# Side-chain swaps in a minibinder against a periplasmic heavy metal sensor

The target was a periplasmic heavy metal sensor from Flavobacteriaceae, possibly one domain of it.

Target sequence: MQFRVFGLVCVVLLIPKLHFGQMQDCTLGIGNKDTEVIYQVFKLSGEQQVVAEALAAEYQKNSRLIQEEVDLLFESHPQATPEDLQKMAKKFDSLKVALTTMSRTFDQKLVGIFNEKQYEVYLQLCNEVMRKPLVPYRD

Starting binder sequence: QEESEDAKKLKKRIRTRPFGFQLQFVDFVIKRLEERIKETEDEEEKEELEEFLKALKMVFENLLKKMEQEENQ

Modelled complex:
Amino acid sequence: MQFRVFGLVCVVLLIPKLHFGQMQDCTLGIGNKDTEVIYQVFKLSGEQQVVAEALAAEYQKNSRLIQEEVDLLFESHPQATPEDLQKMAKKFDSLKVALTTMSRTFDQKLVGIFNEKQYEVYLQLCNEVMRKPLVPYRD
Amino acid sequence: QEESEDAKKLKKRIRTRPFGFQLQFVDFVIKRLEERIKETEDEEEKEELEEFLKALKMVFENLLKKMEQEENQ
Repeated sequence: MQFRVFGLVCVVLLIPKLHFGQMQDCTLGIGNKDTEVIYQVFKLSGEQQVVAEALAAEYQKNSRLIQEEVDLLFESHPQATPEDLQKMAKKFDSLKVALTTMSRTFDQKLVGIFNEKQYEVYLQLCNEVMRKPLVPYRD
Repeated sequence: QEESEDAKKLKKRIRTRPFGFQLQFVDFVIKRLEERIKETEDEEEKEELEEFLKALKMVFENLLKKMEQEENQ
């Protein structure tokens, strides 16, 4: 078995692809560790913090479901042949995309509760880190 | 312009998030490979798996270094 060849293929699929000329999104990471920094930098009101905590809890719940899907993939997916490993790597990449897409969506909902002053702080922060501001998501 | 510690921490979070996702998935593959090595009895196959594990650990370390470079901007 030539694990070196398949290891290199799997590693290439797992490494972030850099797209020249594309600015990465300005994601705040609601629901990840240390969310209090978000509350303090944007000076969220009590009502905004309740909304943000609900977003964080929902993200954490859905994130755990995706992690369980990853665990199941490695527990049950065939791993005997090069073709098996290729298929598993594609499914793994799909779960990675799902997690990052979901994280982005929850961050858009968070930015959507900002008032004008908070959003201006967000835009300036994004500019300072050279990231593309998220478009606010509102119902 | 002097920035708060919270603002510095948030900037680091934003700069490093892409690396965090990649580190998580590389680490997951590393852990599964370590388990497979323990279950492998054939010495030739085990040696090949250990060489792959070395390569993955190097990728993990390079990602960490890149993340630290972004963190220190």

All structures and binding outcomes below were predicted by computer, and none was measured.

## 1. Binder positions 51 and 52

The starting design served as the reference, the best binder so far. Its second helix received two swaps: glutamate 51 to aspartate and phenylalanine 52 to methionine. Glu51 had no lasting target contact, while Phe52 lay against target Gly7.

Predicted stability hardly changed, and the reference stayed. Met52 rested on target Val5, and Asp51 grazed target Gln2 and Val5. One modest hydrophobic contact had apparently replaced another.

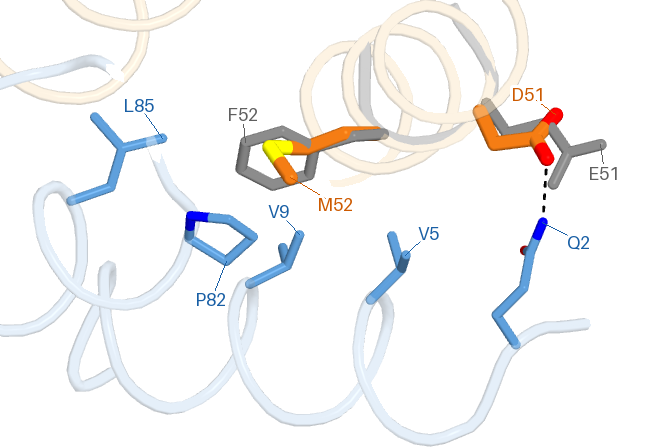
Phenylalanine 52 to methionine and glutamate 51 to aspartate near target Gln2 and Val5, with the old binder overlaid on the new pose, old side chains gray, new ones orange and target residues blue. These views use one predicted model apiece and draw its polar contacts as dashes; the discussion ignores those that don't recur across predictions.

## 2. Binder positions 28 and 32

In the first helix, the swaps were phenylalanine 28 to methionine and arginine 32 to leucine. Both original residues touched target Phe74, and Phe28 also met target Val70.

This mutant was predicted to neither stabilize nor destabilize the complex and was set aside. Met28 contacted target Gln67 and Val70, while Leu32 kept Phe74 covered. Nonpolar carbon seemed to serve about equally well in either arrangement.

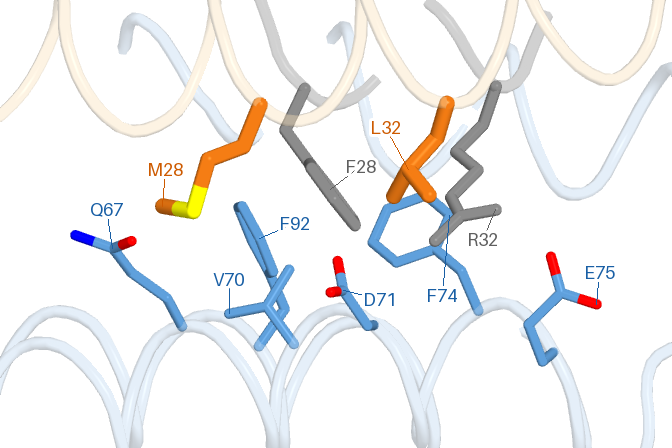
Phenylalanine 28 to methionine and arginine 32 to leucine, with target Gln67, Val70 and Phe74.

## 3. Binder positions 51 and 52

The next mutant changed glutamate 51 to arginine and phenylalanine 52 to tyrosine, again altering a residue without a steady partner and the ring on target Gly7.

The modelled complex was about as stable as before, so the reference was retained. Tyr52 lay on target Val5 and Val9, and Arg51 found no regular partner. Reversing the charge at 51 probably mattered little because that side chain was hardly engaged.

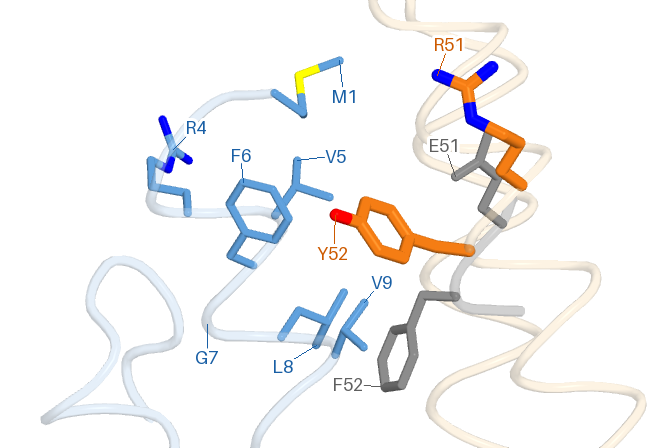
Phenylalanine 52 to tyrosine and glutamate 51 to arginine, with target Val5, Gly7 and Val9.

## 4. Binder positions 10 and 36

Two first-helix swaps followed: leucine 10 to tyrosine and arginine 36 to methionine. Leu10 sat among target Leu28, Val37, Val41 and Phe42. Arg36 touched target Phe3 and hydrogen-bonded to target Gln79.

The pair was predicted to stabilize the complex, and this mutant became the reference. The binder shifted on the target. Tyr10 hydrogen-bonded to the backbone of target Leu28 and contacted Leu28, Asp34, Val37 and Ile38. Met36 settled against target Ala80, Thr81, Pro82 and Leu85, a largely nonpolar patch that plausibly suited an uncharged, flexible chain. Either swap could have supplied the gain.

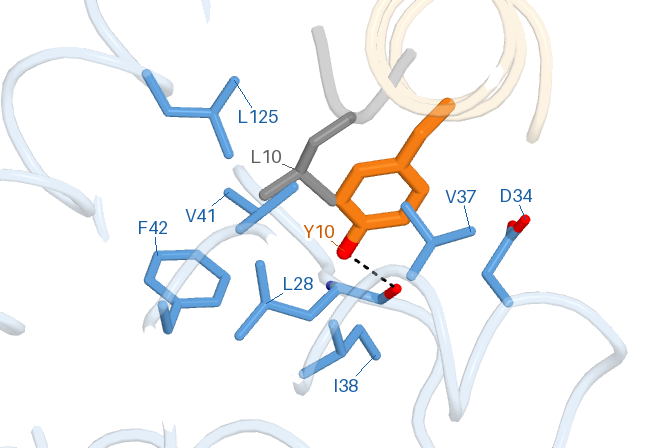
Leucine 10 to tyrosine, with target Leu28, Asp34, Val37 and Ile38.

## 5. Binder positions 13 and 25

Here the first helix carried arginine 13 to serine and phenylalanine 25 to tyrosine. Arg13 formed a salt bridge with target Asp34, beside the like-charged Lys33. Phe25 nestled among target Leu14, Phe74, Met88, Ala89 and Phe92.

The swaps were predicted to destabilize the complex severely and were dropped. Ser13 still hydrogen-bonded to target Asp34, but Tyr25 retained only target Phe74 and Phe92, and binder Tyr10 lost several of its contacts. A hydroxyl is costly to bury without a partner, so the hydrophobic pocket may have resisted tyrosine. Losing the salt bridge could also have contributed.

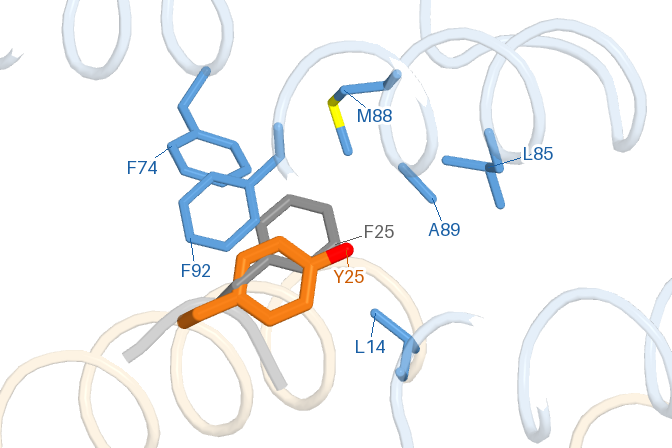
Phenylalanine 25 to tyrosine, with target Leu14, Phe74, Met88, Ala89 and Phe92.

## 6. Binder positions 17 and 48

This mutant combined arginine 17 to alanine with glutamate 48 to aspartate. Arg17, in the first helix, hydrogen-bonded to target Thr27 and paired with target Asp34. Glu48, in the second, leaned on target Phe3.

Predicted stability held level, leaving the reference in place. Ala17 made no persistent contact, while Asp48 kept Phe3 and added a salt bridge to target Arg4. Either Arg17's polar bonds were worth little, or the new bridge offset their loss.

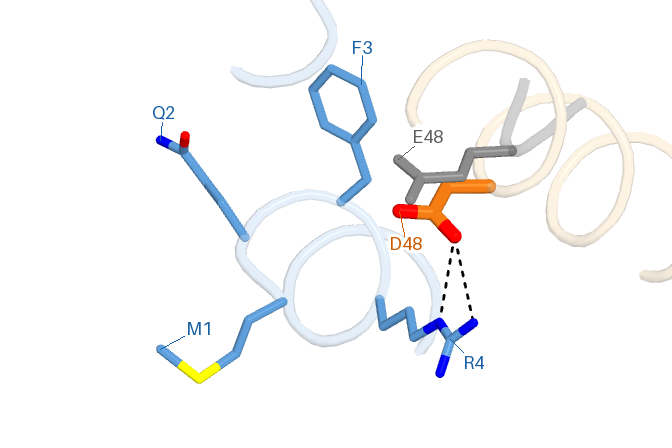
Glutamate 48 to aspartate, with target Phe3 and Arg4.

## 7. Binder positions 17 and 25

The swaps were arginine 17 to glutamate and phenylalanine 25 to tyrosine, replacing a partner of target Thr27 and Asp34 and the ring in the pocket around target Phe92.

A large destabilization was predicted, and the mutant was discarded. No reliable pose emerged, so new contacts could not be assigned. Glu17 might have repelled target Asp34. Tyr25 had now appeared in two strongly destabilizing mutants, making it a suspect, although it was never tested alone.

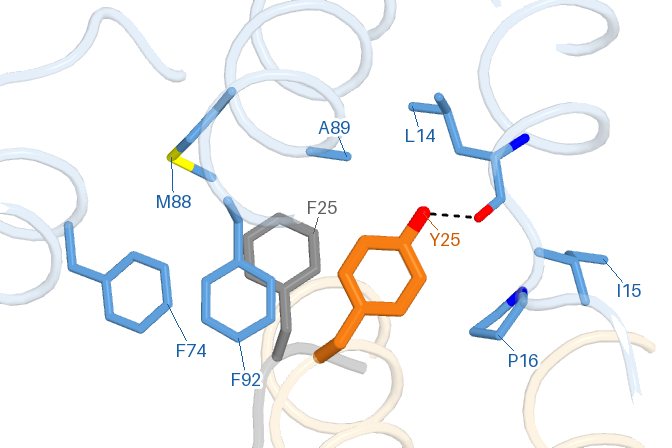
Phenylalanine 25 to tyrosine in an uncertain pose, with target Phe74, Met88 and Phe92.

## 8. Binder positions 17 and 29

Arginine 17 to tyrosine was paired with valine 29 to leucine. Arg17 bonded to target Thr27 and Asp34, whereas Val29, farther along the same helix, only brushed target Leu85.

Together they were predicted to destabilize the complex, and neither was kept. Tyr17 had no steady partner. Leu29 pressed on target Leu85, but binder Ile14, Phe25 and Phe52 lost contacts with target Leu125, Leu14 and Gly7, respectively. Since alanine had been tolerated at 17, added bulk at either position may have mattered more than the missing arginine.

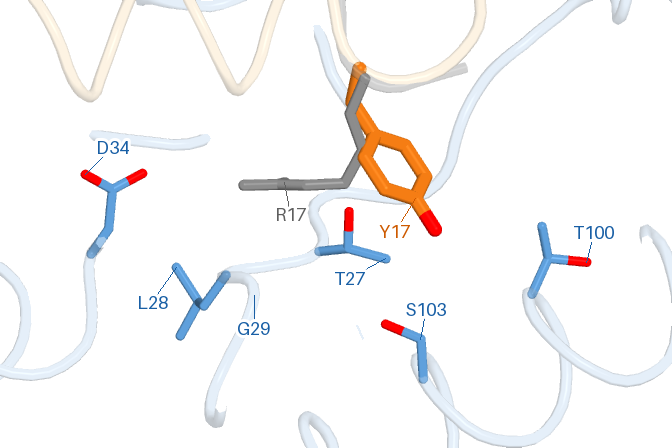
Arginine 17 to tyrosine, with target Thr27, Gly29 and Asp34.

## 9. Binder positions 24 and 32

The first helix next received glutamine 24 to phenylalanine and arginine 32 to lysine. Gln24 just reached target Phe74. Arg32 hydrogen-bonded to target Gln79 and lay along Gln79 and Leu85.

This combination was predicted to stabilize the complex greatly and became the reference. Phe24 packed against target Phe74, while Lys32 reproduced the arginine's contacts. The new aromatic pairing was therefore the likelier cause, though the swaps were not separated. The gain came despite binder Gln22 losing hydrogen bonds to target Leu14 and Lys96.

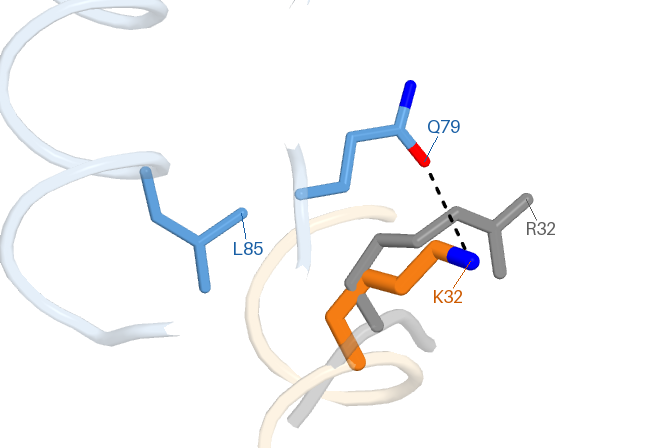
Arginine 32 to lysine, with target Gln79 and Leu85.

## 10. Binder positions 10 and 24

This mutant carried tyrosine 10 to valine and phenylalanine 24 to arginine. Tyr10 bonded to the backbone of target Leu28 and lay against Val37 and Ile38, while Phe24 rested on target Phe74.

The predicted result was a sharply destabilized complex, so the reference stood. The pose moved, Val10 contacted target Val37, Val41 and Leu125, and binder Arg13 lost its salt bridge to target Asp34. Arg24 still touched target Phe74 and paired with Asp71. That charge pair evidently could not make up for removing both aromatic rings.

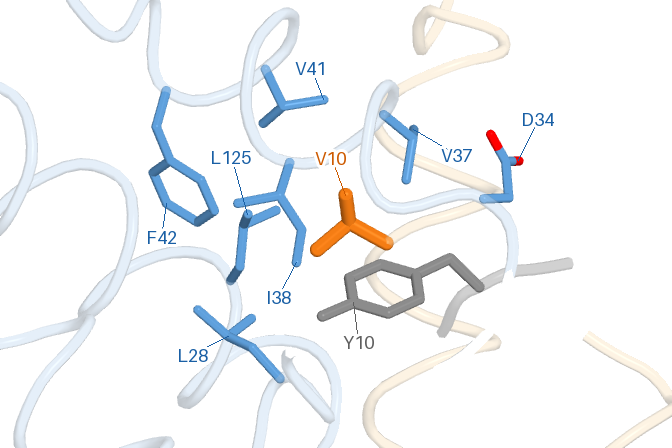
Tyrosine 10 to valine, with target Leu28, Val37, Val41 and Leu125.

## 11. Binder positions 18 and 28

The swaps, both in the first helix, were proline 18 to tyrosine and phenylalanine 28 to aspartate. Pro18 skimmed target Gln24 and Arg131. Phe28 contacted target Phe74, Gln79 and Met88.

They were predicted to destabilize the complex heavily and were not adopted. Tyr18 reached target Thr100, Asp28 kept only Phe74, and binder Met36 lost target Ala80. Methionine had been tolerated at 28 in the earlier pose, so a short, charged group on this greasy surface was a plausible cause. Replacing the proline might also have altered the backbone.

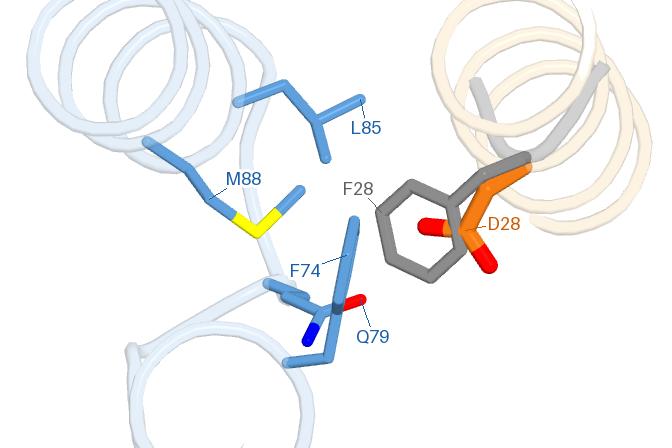
Phenylalanine 28 to aspartate, with target Phe74, Gln79 and Met88.

## 12. Binder positions 19 and 36

Phenylalanine 19 to histidine came with methionine 36 to alanine. In the first helix, Phe19 touched target Leu18, and Met36 covered target Ala80, Thr81, Pro82 and Leu85.

Here the prediction was a major destabilization, and the reference was unchanged. His19 had no lasting contact, Ala36 touched only target Phe3, and binder Lys32 no longer lay against target Gln79. Alanine was probably too short to cover the methionine's patch, although the loss at 19 may have added to the cost.

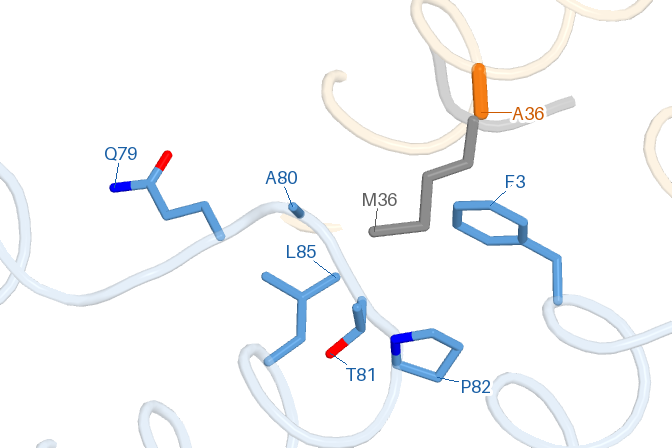
Methionine 36 to alanine, with target Phe3, Ala80, Thr81, Pro82 and Leu85.

## 13. Binder positions 21 and 22

Neighbors in the first helix were swapped: phenylalanine 21 to methionine and glutamine 22 to proline. Phe21 lay on target Phe92, Lys96 and Leu99. Gln22 had only glancing contact with target Leu14, Lys17 and Lys96.

The mutant was predicted to stabilize the complex and took over as the reference. Met21 kept target Phe92 and Lys96, while Pro22 fitted against target Ile15 and Lys96. Proline often disrupts helices, but here its compact ring may have packed better than a loosely engaged amide. Methionine's flexibility could also have helped.

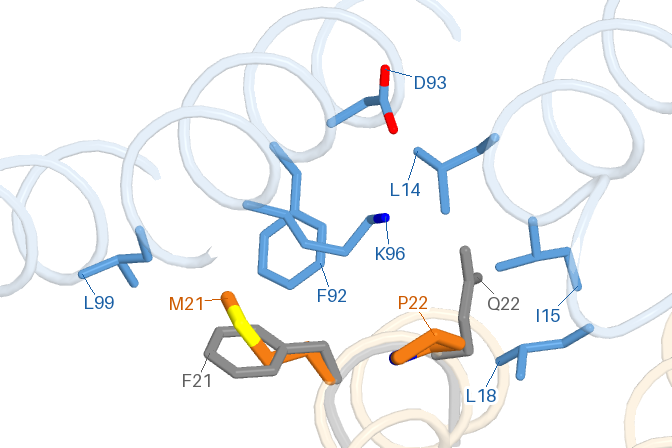
Phenylalanine 21 to methionine and glutamine 22 to proline, with target Ile15, Phe92, Lys96 and Leu99.

## 14. Binder positions 6 and 19

The first-helix swaps were aspartate 6 to glutamate and phenylalanine 19 to tyrosine. Asp6 grazed target Val37 and Gln40, and Phe19 now had no consistent partner.

No real change in stability was predicted, and both were left behind. Glu6 brushed target Val37, and Tyr19 rested on target Leu18. These conservative swaps probably lay too far toward the interface's edge to matter.

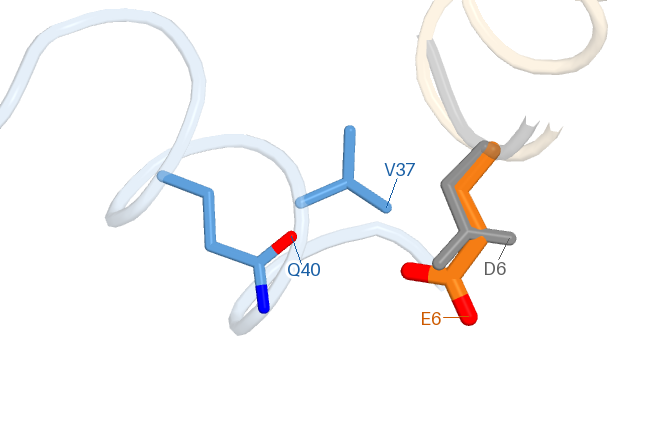
Aspartate 6 to glutamate, with target Val37 and Gln40.

## 15. Binder positions 10 and 19

Tyrosine 10 to leucine restored the starting residue, alongside phenylalanine 19 to tyrosine. Tyr10 held its hydrogen bond to the backbone of target Leu28, while Phe19 lacked steady contacts.

The complex was predicted to remain about as stable, so the reference stayed. Leu10 sat among target Val37, Val41, Phe42 and Leu125, and Tyr19 skimmed target Pro16 and Leu18. Binder Arg13 traded its salt bridge with target Asp34 for a hydrogen bond to the Leu28 backbone.

Because Tyr19 had also seemed neutral in mutant 14, leucine and tyrosine appeared interchangeable at 10. In hindsight, this pointed toward Met36 as the source of the gain in mutant 4.

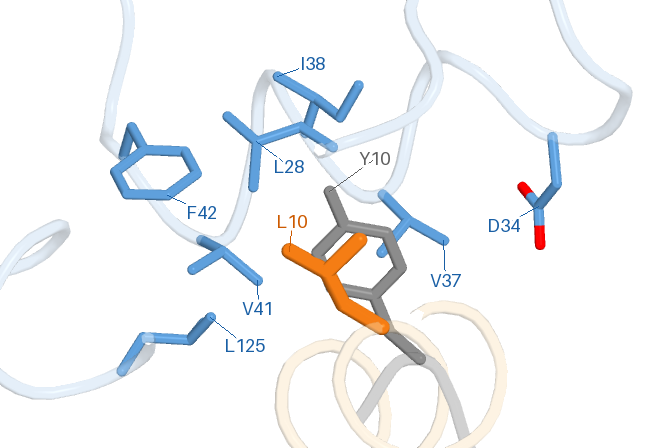
Tyrosine 10 to leucine, with target Val37, Val41, Phe42 and Leu125.

## 16. Binder positions 26 and 45

This mutant joined valine 26 to arginine with glutamate 45 to tryptophan. Val26, in the first helix, had no regular target contact. Glu45, in the second, formed a salt bridge with target Arg4.

The swaps were predicted to destabilize the complex and were abandoned. Arg26 found no partner. Trp45 contacted target Val5 and Pro82, but the salt bridge was gone, as was binder Lys32's hydrogen bond to target Gln79. The new packing perhaps failed to repay those losses, or Arg26 may have disturbed the binder's own fold.

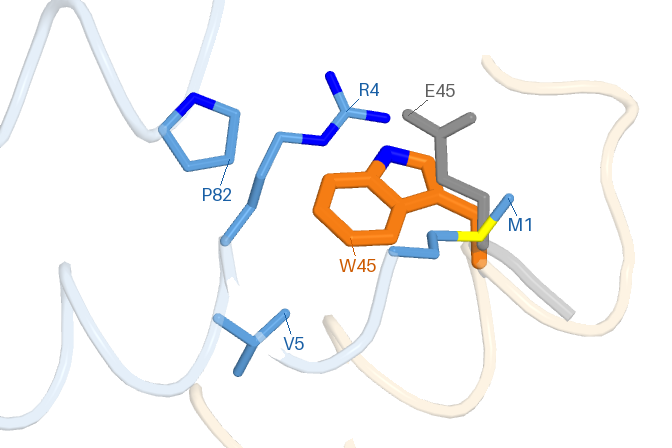
Glutamate 45 to tryptophan, with target Arg4, Val5 and Pro82.

## 17. Binder positions 56 and 73

The swaps were leucine 56 to methionine and glutamine 73 to valine. Leu56, in the second helix, lay against target Val11, while Gln73, at the chain's end, grazed target Met130.

Predicted stability was essentially unaltered, and the reference was kept. Met56 only brushed target Val11, and Val73 had no steady contact. Binder Val59 picked up Val11, possibly compensating for the looser fit at 56.

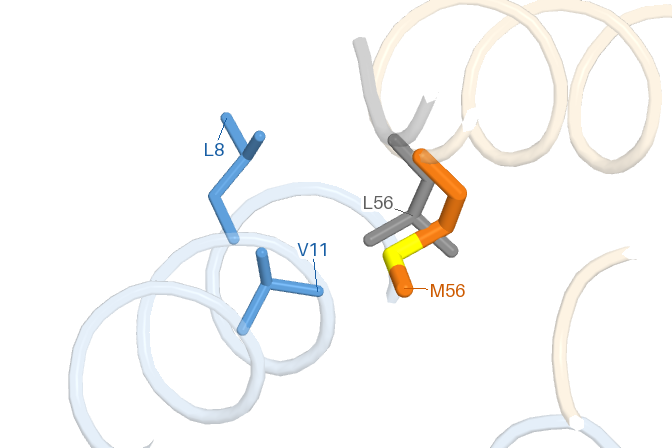
Leucine 56 to methionine, with target Leu8 and Val11.

## What the target wants from a binder

The best design was mutant 13, which carried Tyr10, Met21, Pro22, Phe24, Lys32 and Met36. It was predicted to form a far more stable complex than the starting binder, with a confidently modelled interface.

Final binder sequence: QEESEDAKKYKKRIRTRPFGMPLFFVDFVIKKLEEMIKETEDEEEKEELEEFLKALKMVFENLLKKMEQEENQ

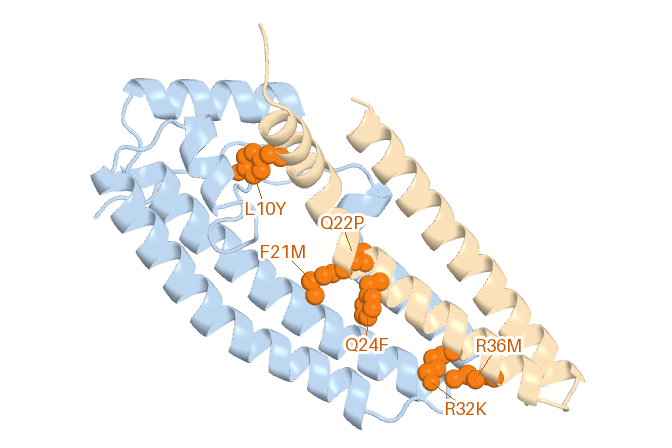
The whole final complex, with the target pale blue, the binder pale orange and side chains that differ from the start as orange spheres.

The predictions favored a hydrophobic face along the binder's first helix. Phe24, Phe25 and Phe28 gathered around target Phe74, with Phe25 also reaching Met88, Ala89 and Phe92. Binder Met21 and Pro22 extended this face toward target Lys96 and Ile15, and Met36 covered the patch by target Pro82 and Leu85. At binder position 10, either leucine or tyrosine suited the surface around target Val37.

Around this core, the favored design kept binder Lys32 bonded to target Gln79, Glu45 paired with target Arg4, and Arg13 and Arg17 beside target Asp34, although those last salt bridges appeared replaceable. Binder positions 6, 51 and 73 seemed to matter little.

The predictions argued most strongly against mutants with a charge at binder position 24 or 28, a hydroxyl on the ring at 25, or a tiny side chain at 36. They also disfavored mutants with glutamate or tyrosine at 17, leucine at 29 or tryptophan at 45. Every swap was made in a pair, so each of these single-position preferences remained an inference.